The target was a glycosyltransferase subfamily 4-like N-terminal domain-containing protein from Hyphomicrobiales.

Target sequence: MTARAVLVIHLSSRENGNKVLKFIEDLREQGDSVTVLASSETTSMYADLAVTVWPDGAPRGVLRLLALVRRISWAQFAAIHDFDASRRTKAYRWFIRPSPPWYVSPFVRVSGGTAGSR

Starting minibinder sequence: QEEEEEEEEAAEEAEEIFKDRYYDIYEKKNGQPPKSFISLLEYVKNNYDEDDDDGAAMADIAEEFLEYLNQ

All structures and binding outcomes described here were predicted by computer, not measured.

The first design carried I25→E and K28→R and was predicted to match the baseline, the starting binder, in binding the target. Both positions lay in the binder's helix 1, and neither made lasting contact with the target before or after mutation. The starting sequence remained the baseline.

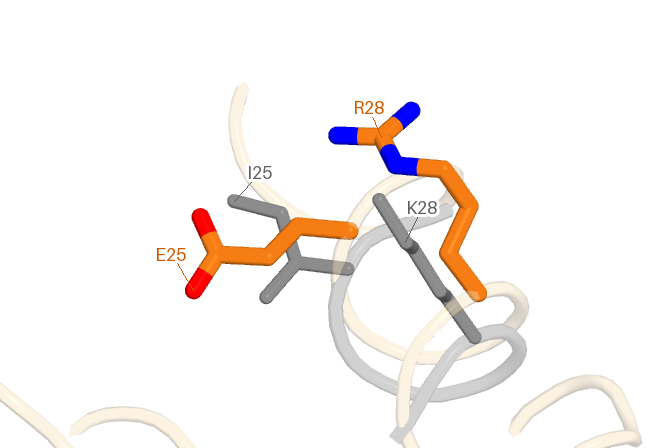
I25→E and K28→R, with old side chains gray and new ones orange; target residues, blue in the close-ups, are too distant to appear here. These views use one predicted model apiece and draw its polar contacts as dashes; a bond that most other predictions lack is treated as absent in the text.

With D54→E and I61→V, both in helix 3, computed affinity was on par with the baseline. The longer E54 kept the salt bridge to target R93 and still lay against target W94, but lost the hydrogen bond to that tryptophan. The smaller V61 held on to target F95 while letting go of target L65 and A91. Binder A57 gained contact with target R87, which may have offset these losses. Neither mutation was kept.

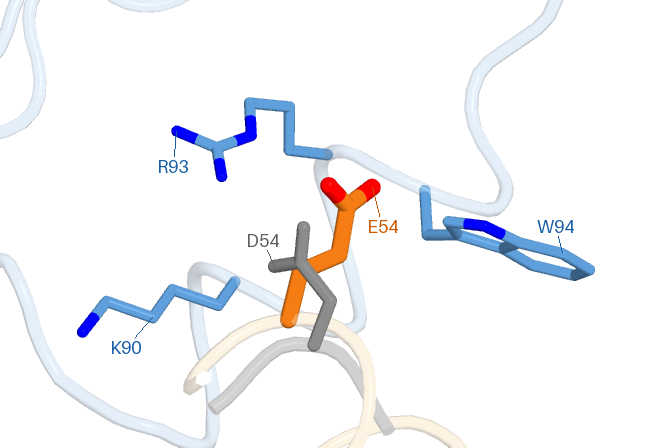
D54→E beside target K90, R93 and W94.

The binder with E7→N and A56→E was a weaker predicted hit than the baseline. In helix 1, E7 had rested against target L63, while in helix 3 the backbone of A56 had hydrogen-bonded to target R87. Asparagine offers less hydrocarbon to a leucine than glutamate does, and a glutamate near R87 might have been expected to help. The variant could not be placed reliably on the target, however, so the cause remained open.

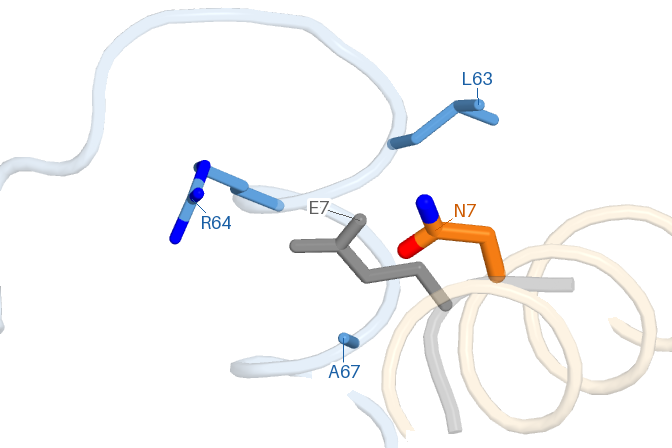
E7→N near target L63, R64 and A67.

F65→P with Y68→F, set against the baseline, gave weaker predicted binding. These helix 3 aromatics had covered target L66 and L63, respectively. Proline lacks the amide hydrogen that a helix needs for its backbone bonding, so it was a likelier culprit than the loss of a tyrosine hydroxyl. The two were not tested separately, and the variant's binding mode was uncertain.

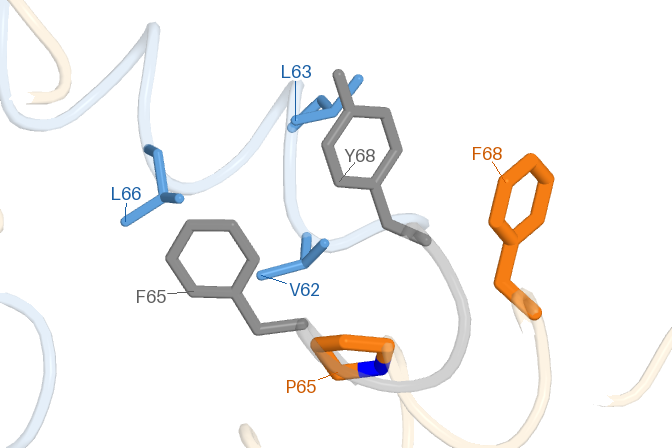
F65→P and Y68→F overlaid on the baseline's pose, with target V62, L63 and L66.

Relative to the baseline, E13→M and D60→P weakened the modelled association. Binder E13 had lain along target R70 and formed a salt bridge with it, and binder D60 had paired with target R87. No dependable complex emerged, but both carboxylates were gone and a proline now sat within helix 3. Lost charge pairing, a distorted helix or both could have been responsible.

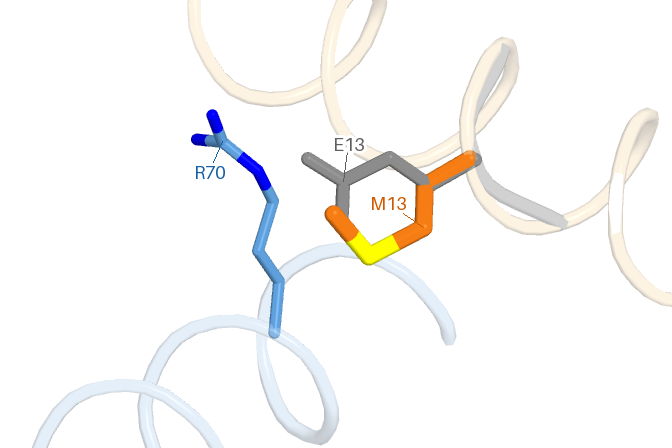
E13→M overlaid on the baseline's pose, next to target R70.

The design combining E15→Q and D54→E was predicted to bind more loosely than the baseline, and its position on the target was unresolved. Binder E15 had made no stable contact, whereas D54 had engaged target R93 and W94. Since D54→E had been tolerated alongside I61→V, its effect may have depended on context, or the loss of charge at position 15 may have mattered indirectly.

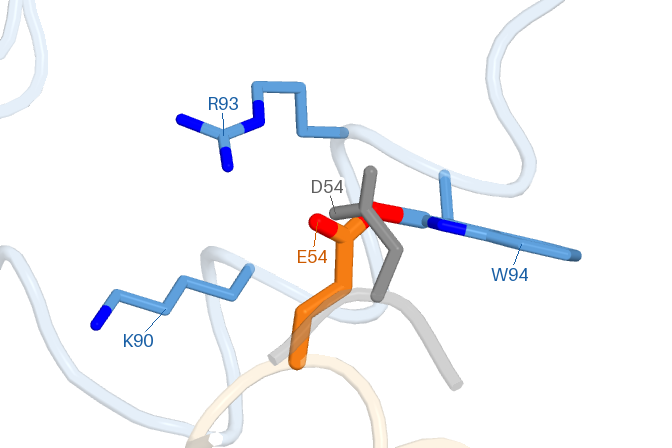
D54→E with target K90, R93 and W94.

Carrying I17→V alone, the binder matched the baseline in predicted binding. Valine, like isoleucine, sat against target F95 and R97. This helix 1 position evidently could spare a methylene group while remaining branched and hydrophobic. The baseline was unchanged.

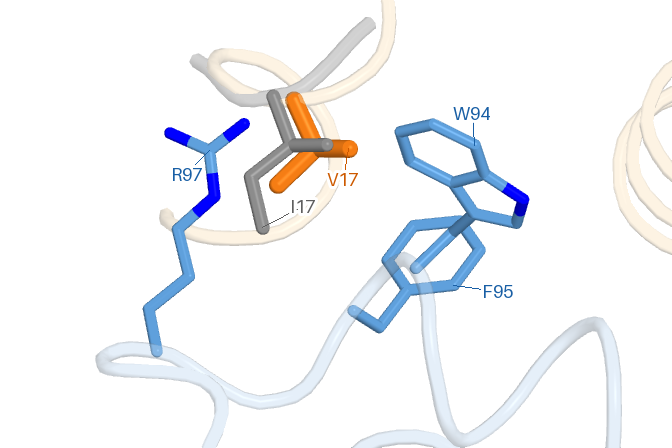
I17→V beside target W94, F95 and R97.

With I17→V, R21→Q, D53→W and Y68→F together, computed affinity declined relative to the baseline. I17→V had been harmless alone, which pointed toward the others. Binder R21 had leaned on target W94, D53 had formed a salt bridge with target K90, and Y68 had met target L63. Tryptophan cannot supply that salt bridge, and glutamine has less reach than arginine, but without a trustworthy structure neither could be singled out.

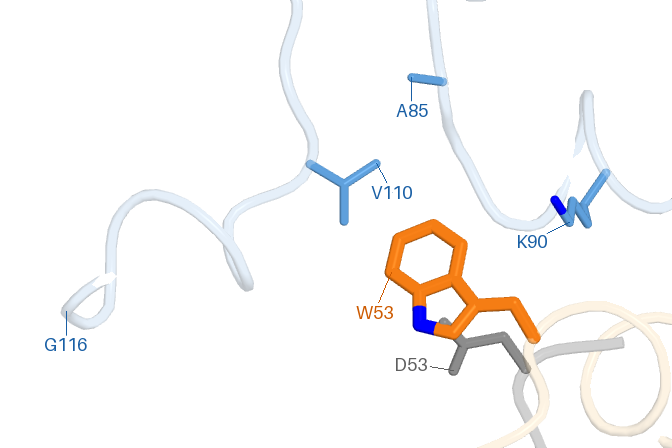
D53→W with target A85, K90, V110 and G116.

The binder with A10→L, I17→V, K28→R and I61→V was a stronger predicted hit than the baseline. L10 kept the alanine's contacts with target L66 and A67 and extended to target R70, whose long aliphatic stem suits a leucine neighbor. V17 and V61 each retained only target F95, and R28 stayed clear of the interface. Elsewhere, binder F65 gained contact with target V62, and binder A14 lost target F95.

The other three mutations had all appeared in neutral designs, so fuller packing by L10 was the most plausible source of the gain, although it was not isolated. All four entered the new baseline.

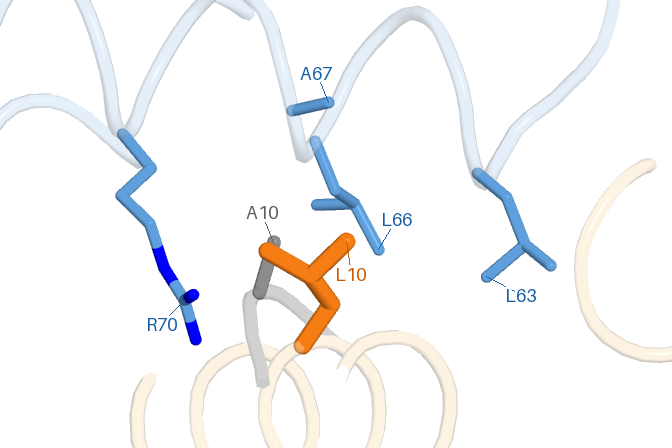
A10→L among target L63, L66, A67 and R70.

F65→L, compared with that baseline, gave stronger predicted binding. The phenylalanine had touched target V62 and L66, whereas leucine touched only V62, and binder Y68 also lost a contact with V62. The contacts alone therefore did not explain the gain. A compact, helix-favoring aliphatic residue may simply have fitted this hydrophobic patch more easily than the ring. L65 was carried forward.

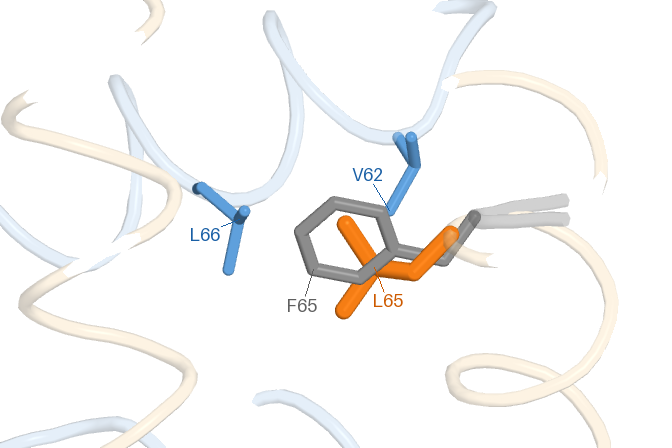
F65→L beside target V62 and L66.

Relative to the updated baseline, D54→E and L65→A greatly weakened the modelled association, leaving no well-defined complex. Alanine was probably too short to replace the leucine against target V62. Glutamate at position 54 had earlier failed to preserve the hydrogen bond to target W94 and may have added to the cost. Both mutations were discarded.

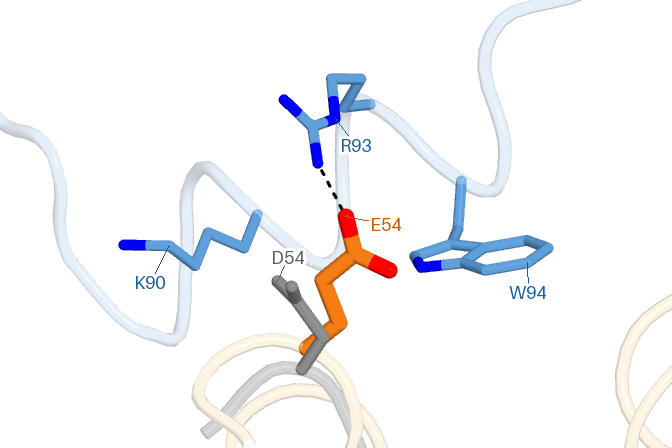
D54→E near target K90, R93 and W94.

The design with F18→Y and Y23→W, both in helix 1, was predicted to bind more tightly than the baseline. Y18 preserved the aromatic contact with target F95, while position 23 had no persistent target contact with either side chain. No new interaction accounted for the improvement, which may have arisen within the binder's own fold. The pair joined the baseline.

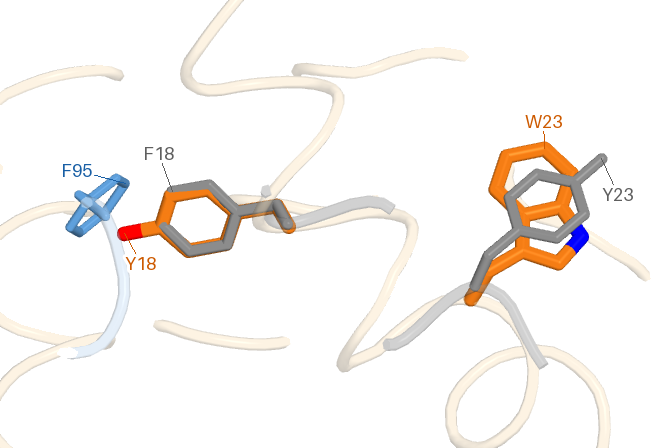
F18→Y and Y23→W, with target F95.

Carrying E6→Y, the binder matched the baseline in predicted binding. E6 had formed a salt bridge with target R71 in the starting complex, but by this stage only grazed target R70. Tyrosine merely brushed target A67 and R70, apparently too far out on the rim for its ring to be useful. E6 was retained.

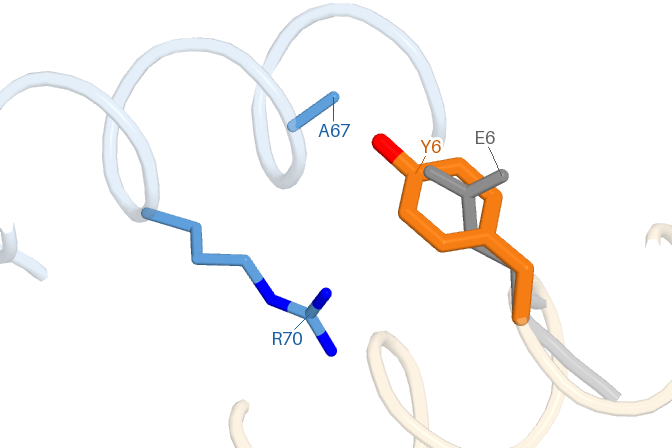
E6→Y near target A67 and R70.

With E2→S and I25→E, computed affinity improved over the baseline. Neither position 2, in the N-terminal loop, nor position 25 engaged the target before or after, although binder A56 gained contact with target R87. I25→E had earlier been neutral when paired with K28→R, so the benefit could have come from S2 or from the changed background. Any effect was presumably indirect, and both mutations passed into the baseline.

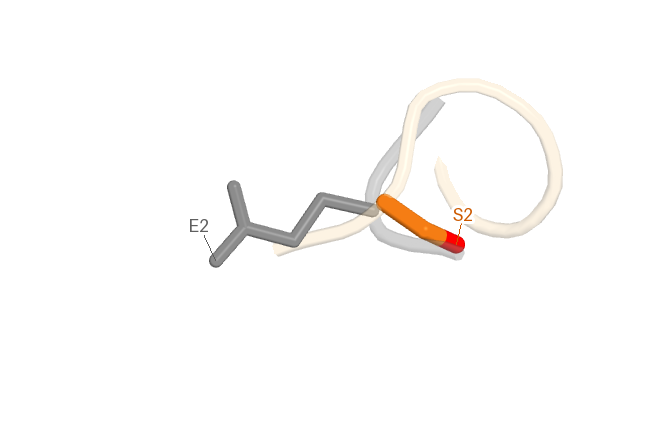
E2→S, with the previous binder overlaid on the new pose and no target residue near enough to draw.

The binder with D53→E and E64→M was a weaker predicted hit than the baseline. E53 preserved both the packing and the salt bridge with target K90. Binder E64 had lain against target V62 and hydrogen-bonded to its backbone; methionine touched target G61 and V62 but gave up that bond. The lost polar anchor was the likelier cause, suggesting that added nonpolar contact was a poor substitute here.

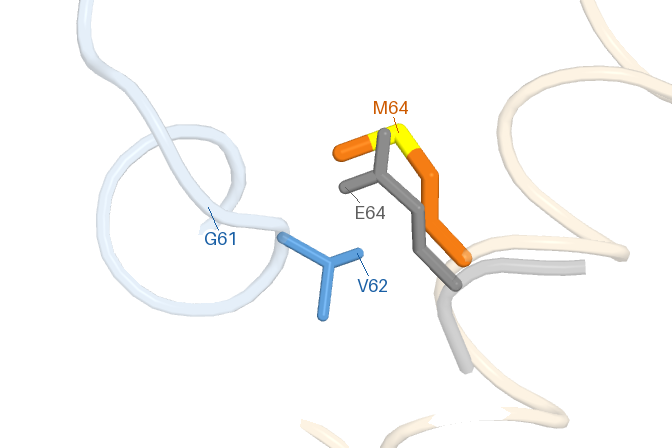
E64→M beside target G61 and V62.

E7→L with A56→K, set against the baseline, gave much weaker predicted binding. L7 still rested on target L63, as the glutamate had. K56, however, brought a positive charge close to target R87, where alanine had fitted, and neighboring binder A57 lost its contact with that arginine. Repulsion was a reasonable explanation, though the earlier design with glutamate at position 56 had also fared worse, so side-chain size may have mattered too.

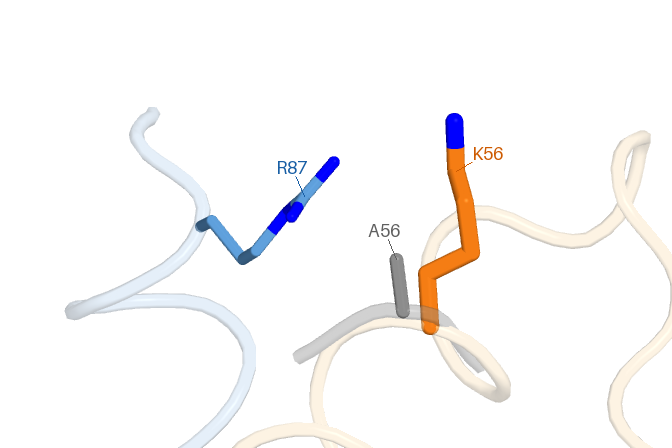
A56→K next to target R87.

Relative to the baseline, E7→M, L10→K, E13→V and A57→G greatly weakened the modelled association, and no reliable binding mode was found. Binder E7 had contacted target L63. Lysine put a positive charge where L10 had nestled among target L66, A67 and R70, while valine removed the salt bridge from E13 to that same arginine. Glycine, a poor helix former, took away the methyl group that A57 had set among target R87, K90 and A91. Any of these could have contributed.

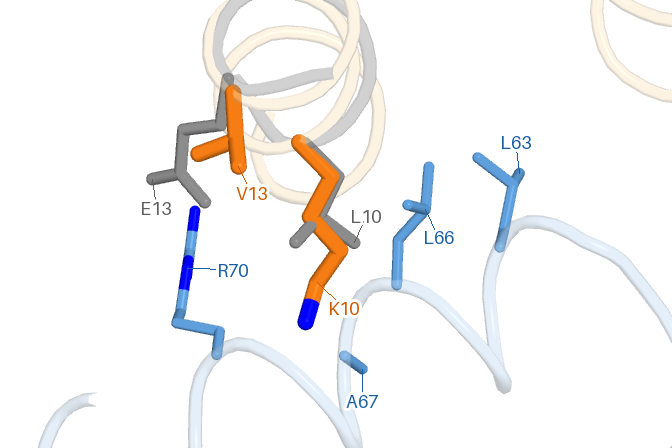
L10→K and E13→V overlaid on the baseline's pose, with target L63, L66, A67 and R70.

The best design was thus the baseline carrying E2→S, A10→L, I17→V, F18→Y, Y23→W, I25→E, K28→R, I61→V and F65→L. It was predicted to bind far better than the starting binder, with a confidently modelled interface.

Final sequence: QSEEEEEEELAEEAEEVYKDRYWDEYERKNGQPPKSFISLLEYVKNNYDEDDDDGAAMADVAEELLEYLNQ

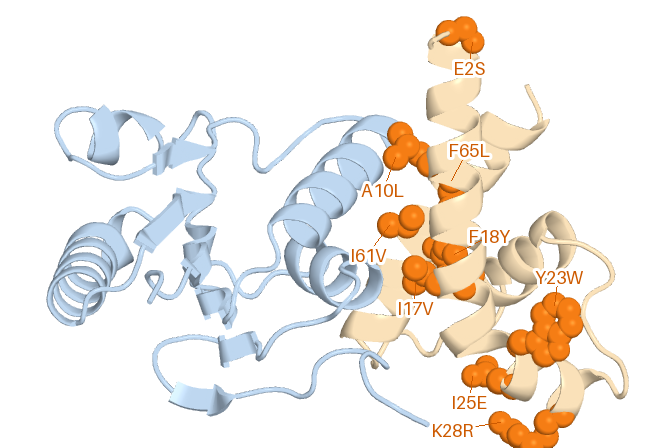
The final complex, with the target pale blue, the binder pale orange and side chains that differ from the start as orange spheres.

The predictions favored a binder whose helices 1 and 3 covered the target's hydrophobic surface with moderately sized side chains. Binder L10 and A14 met target L66, and L65 met target V62, with leucine preferred over phenylalanine at position 65. Binder V17, Y18, M58 and V61 gathered around target F95, where valine sufficed at 17 and 61. Binder R21 and M58 covered target W94, and E7 and Y68 flanked target L63.

Around this core, the favored designs answered the target's basic residues with acids: binder E9 and E13 for target R70, D53 for K90, D54 for R93 and D60 for R87. Binder D54 and E64 also supplied hydrogen bonds, to target W94 and the backbone of V62, and small alanines at 56 and 57 sat against target R87.

Although the unfavorable mutations were tested only in combination, the predictions argued against prolines in helix 3, lysines beside target R70 or R87, removal of the interface carboxylates at 13, 53, 60 or 64, and shrinking position 65 to alanine or position 57 to glycine.